Scientist: The target is an archaeal HTH iclR-type domain-containing protein, or possibly one domain of it. Its sequence is: MEETTIFREAFGDSPVIRVLDFLIEGRNLDYSLTDIAENSGIGWTTLHRIWGNLEKLKIVKHTRIIGKAKLYRLNMENDAVRKLIKVYDALLVQETEKAPKKKIIVSH

The starting design is an 84-residue minibinder: LSEDKAERAISYVRMAVAKAIETGNLVAGARLVLRLARAFGASDRDQEALHAKLQELKKAGVEGKKRLLREMQRMFEEIARALA

This is the structural model for those sequences.
Amino acid sequence: MEETTIFREAFGDSPVIRVLDFLIEGRNLDYSLTDIAENSGIGWTTLHRIWGNLEKLKIVKHTRIIGKAKLYRLNMENDAVRKLIKVYDALLVQETEKAPKKKIIVSH
Amino acid sequence: LSEDKAERAISYVRMAVAKAIETGNLVAGARLVLRLARAFGASDRDQEALHAKLQELKKAGVEGKKRLLREMQRMFEEIARALA
Repeated sequence: MEETTIFREAFGDSPVIRVLDFLIEGRNLDYSLTDIAENSGIGWTTLHRIWGNLEKLKIVKHTRIIGKAKLYRLNMENDAVRKLIKVYDALLVQETEKAPKKKIIVSH
Repeated sequence: LSEDKAERAISYVRMAVAKAIETGNLVAGARLVLRLARAFGASDRDQEALHAKLQELKKAGVEGKKRLLREMQRMFEEIARALA
């Protein structure tokens, strides 16, 4: 994946930021670690290296087991996570304010 | 959400979708539309509808991806105006 996001522009394009970018996008869902690595655009070994710290800091949490797969999501009970999401969303809203409000709207 | 902010958001999404189509970054464009809808406070129902379109878009061929992305753009426009 070539594209960048405002979140990565603001905080750097590191593995942990890629994982957070994906998990914040999917804040209402849980995922396997395989899905997280794939959708974050990072390797399994890289995800494994950083995941323990995210769990330790209670940024992510285990939710359920489907078959043999453990699922995880952002820990929305953690105030730090909720504040991070507010920063994420504020950056997105701020980016849209650069668009001209009187521009002729062109249908796609 | 003021009417001015809604129109700015719509204008931004239209430009972003056009760029996604031009560059072929169709999945990234669709993910951006969903992220913006969430950031502006779209309802859970609207977020679920956009997420379903994103999953359908991921499975489609290039022309199907473009069609679904334009549909997601239209959905965002209705959401933004309803929030205004």

Where does it sit on the target?

Colleague: Against the target's helices around E25 and Y88 to T96, and along the tail that includes P100 and K101. All structures and binding effects here are predictions rather than measurements, and may be mistaken.

Scientist: True or false: with Y12R, the binder is predicted to bind less well than the starting design.

Colleague: True. The binder's Y12, in helix 1, rests against the target's E95, T96 and A99. Arginine makes no lasting contact and the pose changes, so the ring probably helps seat this helix.

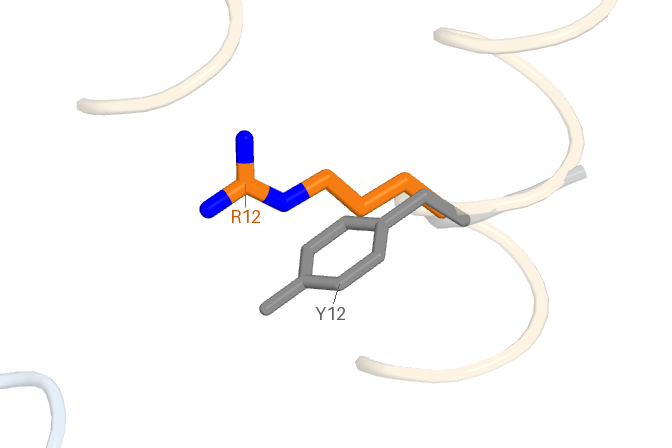
Y12R, with the old binder laid onto the new pose, the old side chain gray and the new orange; target residues, blue in close-ups, are too distant to draw here. Only one of the repeated predictions is pictured each time, with dashes for its possible hydrogen bonds; the description keeps to bonds found in a majority of the models.

Scientist: How's predicted binding affected by R31S?

Colleague: It isn't, really. In helix 2, serine replaces a salt bridge to the target's E25 with a hydrogen bond. The binder's R35 gains a salt bridge to the target's D21, which may compensate. The starting design stays.

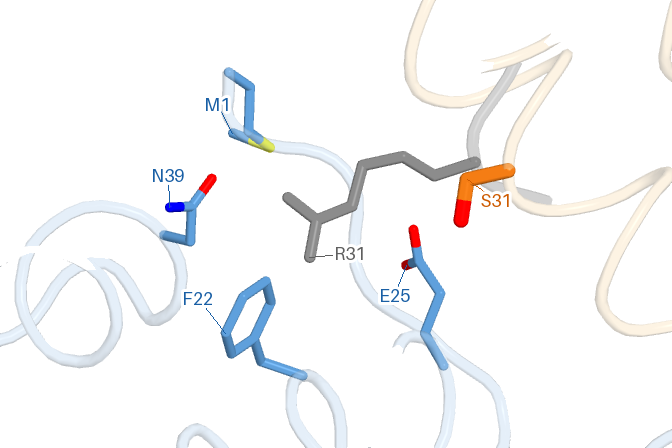
R31S, with target residues M1, F22, E25 and N39.

Scientist: Would you label the R8T mutant a gain, a loss or neutral?

Colleague: A predicted loss. The binder's R8 hydrogen-bonds to the target's backbone at E97 and A99 and lies against K101. Threonine only grazes that stretch, apparently too short to make those bonds.

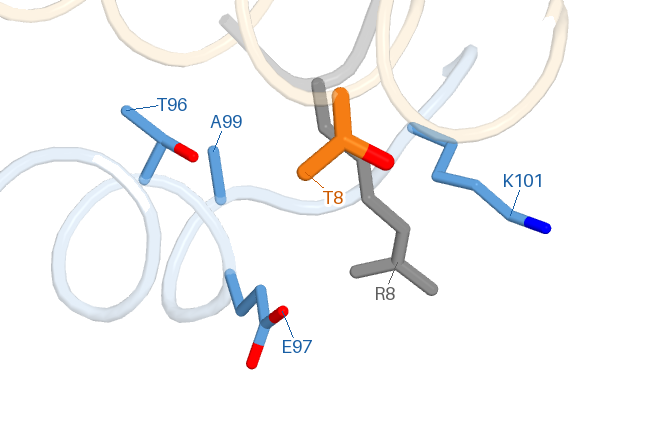
R8T, with target residues T96, E97, A99 and K101.

Scientist: Does S11N reduce the binder's predicted affinity?

Colleague: No, it raises it, and this mutant becomes the current lead. Serine hydrogen-bonds to the target's backbone at P100. Asparagine also bonds to the backbone at K102 and I104, and nestles against K103 and I104. Its amide both donates and accepts hydrogen bonds, which likely suits the tail's exposed backbone.

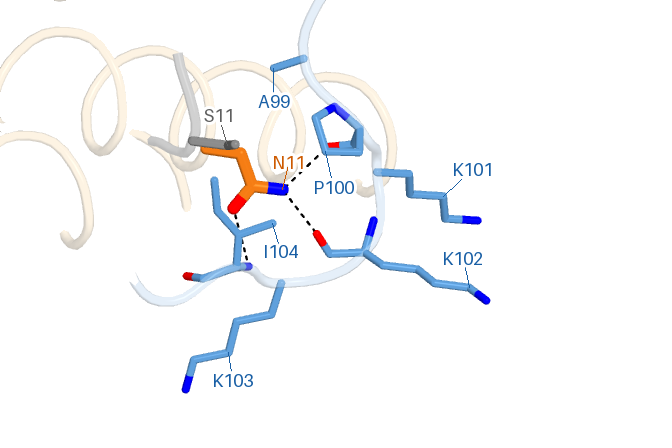
S11N, with target residues A99 through I104.

Scientist: True or false: with F40Y, the binder no longer binds as well as the current lead.

Colleague: True, it's predicted to bind far less well. The binder's F40, in helix 2, presses against the target's V93 and T96. Tyrosine keeps the V93 contact and hydrogen-bonds to T96. The contacts don't explain so large a drop, though the hydroxyl may be costly to accommodate.

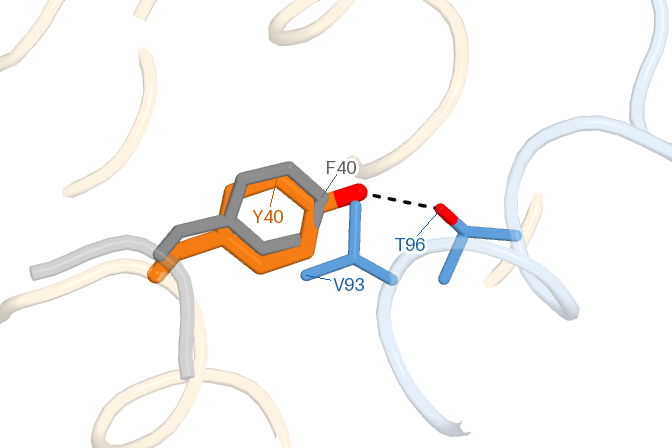
F40Y, with target residues V93 and T96.

Scientist: How's binding affected by R38Q?

Colleague: Positively, in the prediction, so it's carried forward. Glutamine keeps the hydrogen bond to the target's E25 backbone and settles against R27, where a neutral side chain plausibly fits better than another positive one. Elsewhere, the binder's N11 gains a bond to the target's K101 backbone, its L34 meets target E25, and its R35 forms a salt bridge with target D21.

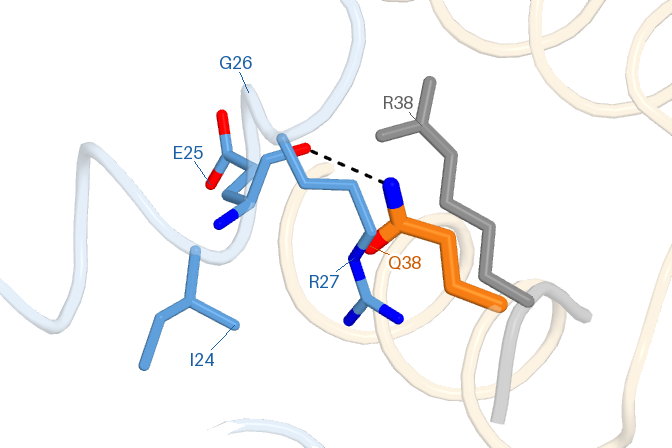
R38Q, with target residues I24 through R27.

Scientist: Is R14W a gain, a loss or neutral for binding?

Colleague: Neutral, as computed, so the current lead stands. The binder's R14 hydrogen-bonds to the target's I104 backbone, while tryptophan finds no stable partner. The bond from binder N11 to target K101 also goes, so neither seems essential.

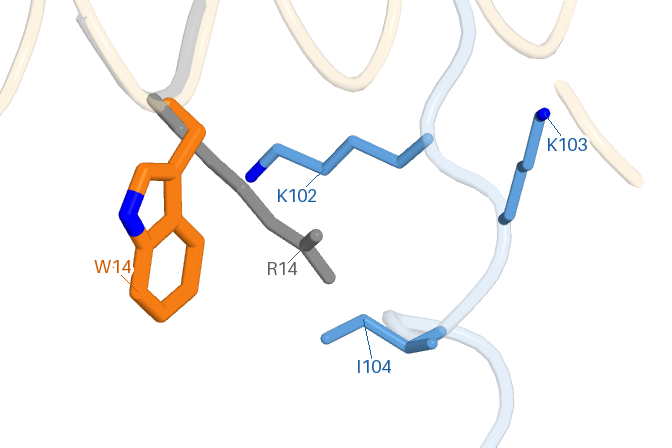
R14W, with target residues K102, K103 and I104.

Scientist: Does K58E reduce the expected affinity?

Colleague: Yes, it does. The binder's K58, in helix 3, hydrogen-bonds to the target's N39, and glutamate loses that hold. New bonds from binder Y12 to target E95 and binder R31 to target N39 apparently don't make up for it.

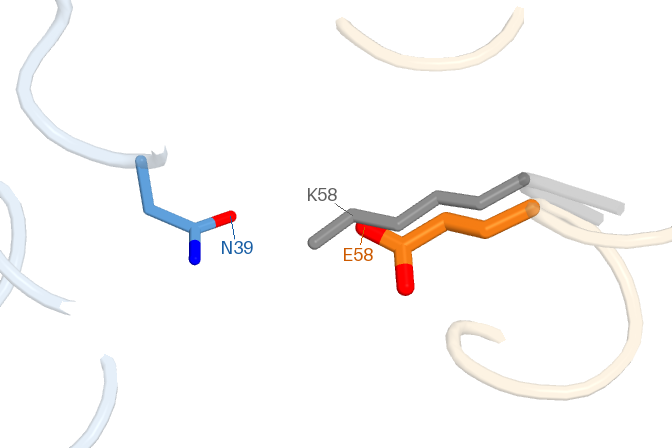
K58E, with target residue N39.

Scientist: True or false: D4G leaves the binder weaker than the current lead.

Colleague: True, its modelled binding is weaker. The binder's D4 forms a salt bridge with the target's K101. Glycine loses it, and the binder's N11 loses its bond to that lysine's backbone. Both the missing charge and a floppier helix 1 could contribute.

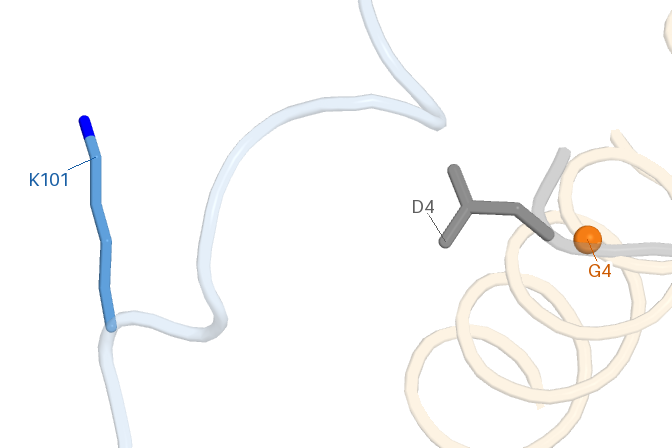
D4G, with target residue K101.

Scientist: What does M15I do to predicted binding?

Colleague: Very little, so methionine stays. The binder's M15 touches the target's A99 and I104, and isoleucine reaches only I104. That remaining hydrophobic contact may be enough.

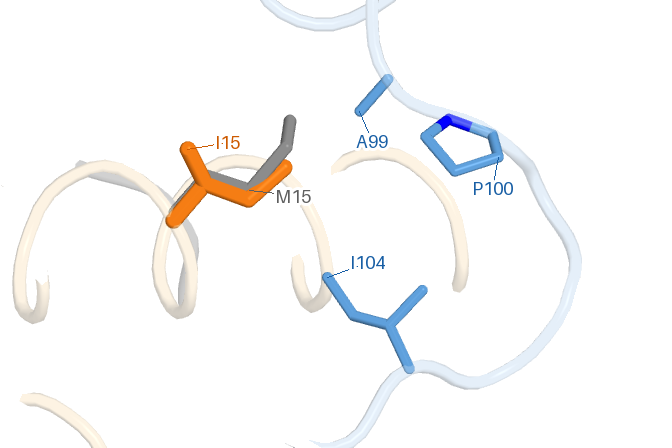
M15I, with target residues A99, P100 and I104.

Scientist: How would you label R31G: gain, loss or neutral?

Colleague: A loss in predicted binding. Glycine gives up the salt bridge and hardly reaches the target's E25, and the binder's R35 loses its bridge to target D21. Since serine is tolerated in the starting design, a polar link to E25 or a steady helix may matter more than the charge.

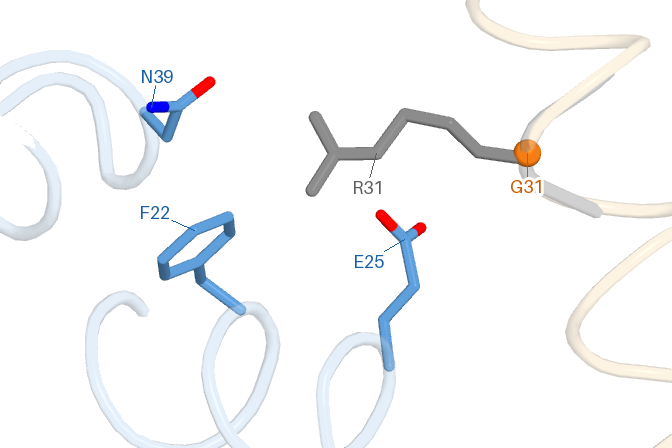
R31G, with target residues F22, E25 and N39.

Scientist: Does H51F lower the computed affinity?

Colleague: Yes, sharply. The binder's H51, in helix 3, leans on the target's L29. Phenylalanine also touches the target's F22, E25, G26 and Y31, but in a different pose. The more hydrophobic ring may draw the binder into a poorer overall fit despite those added contacts.

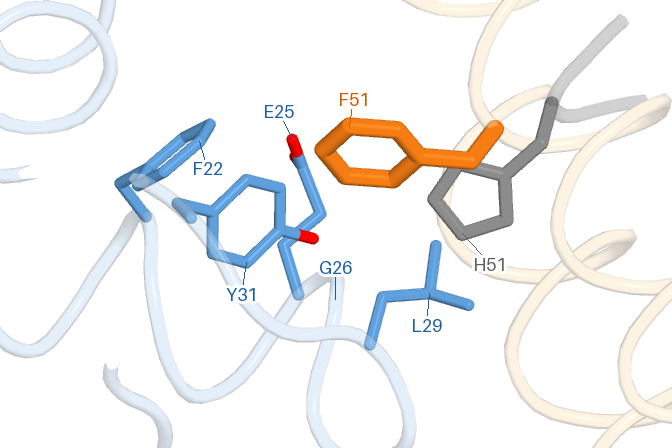
H51F, with target residues F22, E25, G26, L29 and Y31.

Scientist: True or false: with L34Y, binding falls short of the current lead's.

Colleague: False; it's predicted to bind better, and this mutant becomes the current lead. Leucine and tyrosine both lie against the target's E25 from helix 2, so the contacts don't reveal why.

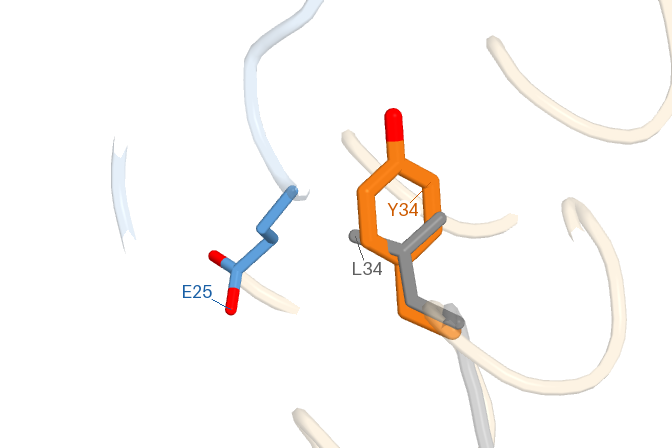
L34Y, with target residue E25.

Scientist: How's modelled binding affected by R35W?

Colleague: Very negatively. The binder's R35 forms salt bridges with the target's D21 and E25 and hydrogen-bonds to its Y88. Tryptophan touches the target's T5, E25 and L92 and hydrogen-bonds to E25, but offers the acidic pair no positive charge, which is probably the main cost. The bond from binder N25 to target E3 also disappears.

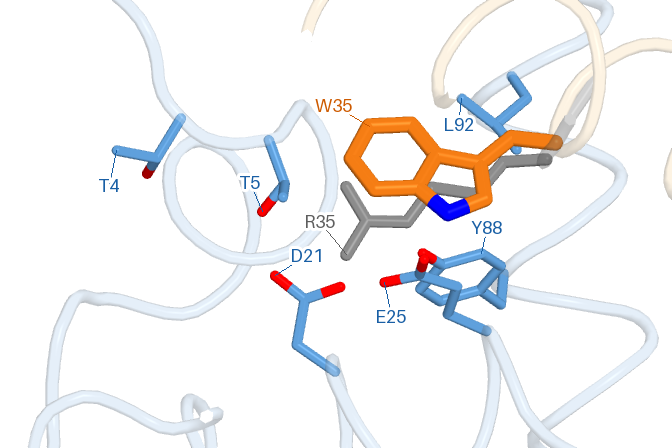
R35W, with target residues T5, D21, E25, Y88 and L92.

Scientist: Gain, loss or neutral for N25R?

Colleague: Neutral for predicted binding, so it isn't kept. This binder loop position trades a hydrogen bond with the target's E3 for a salt bridge. Either polar contact seems to serve about equally.

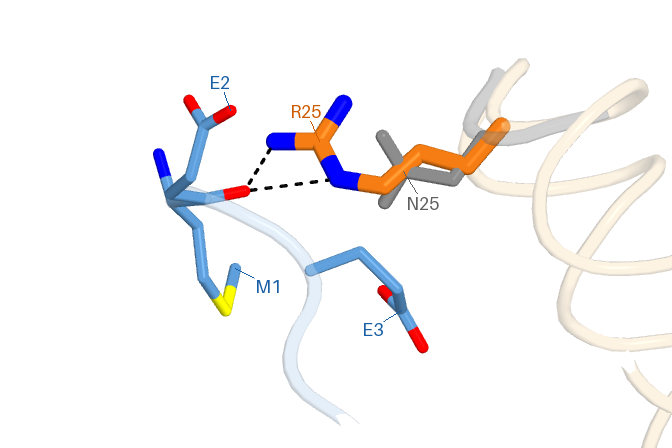
N25R, with target residues M1, E2 and E3.

Scientist: Does R70G reduce affinity for the target?

Colleague: No, it's predicted to leave it about as is, and the current lead stays. The binder's R70, in helix 4, touches and hydrogen-bonds to the target's H108. Glycine does neither, suggesting that this contact at the tail's tip adds little.

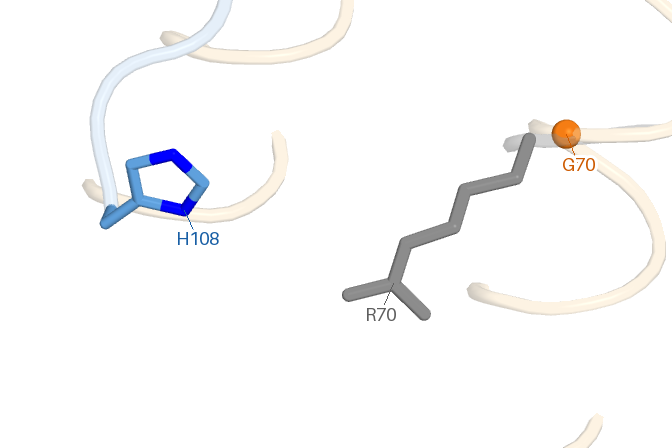
R70G, with target residue H108.

Scientist: Which design comes out best overall?

Colleague: The one carrying S11N, L34Y and R38Q. It's predicted to bind far better than the start, with a confidently modelled interface. Its sequence is: LSEDKAERAINYVRMAVAKAIETGNLVAGARLVYRLAQAFGASDRDQEALHAKLQELKKAGVEGKKRLLREMQRMFEEIARALA

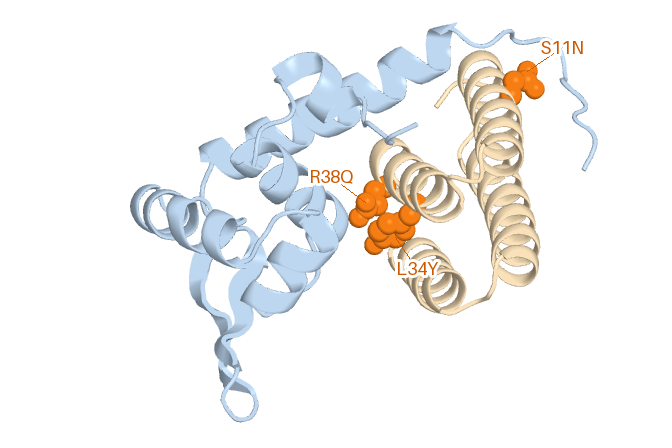
The final complex, with the target pale blue, the binder pale orange, and the side chains changed by S11N, L34Y and R38Q as orange spheres.

Scientist: So what does this target want from a binder?

Colleague: On binder helix 1, the predictions favor side chains that hold the target's tail and the helix before it: an acid at 4 near K101, a long arginine at 8 and an asparagine at 11 for backbone hydrogen bonds, and a tyrosine at 12 against E95, T96 and A99.

On helix 2, they favor arginine at 35 for the target's D21 and E25, a hydrogen-bonding side chain at 31 and tyrosine at 34 beside E25, neutral glutamine at 38 beside R27, and phenylalanine at 40 against V93 and T96. On helix 3, they favor keeping the binder's H51 and K58. Binder positions 14, 15, 25 and 70 each tolerate the one substitution tried.

The predictions weigh against glycine at binder positions 4 or 31, threonine at 8, arginine at 12 and charge reversal at 58. They weigh most heavily against adding a hydroxyl at 40, putting phenylalanine at 51, or trading the positive charge at 35 for tryptophan's bulk.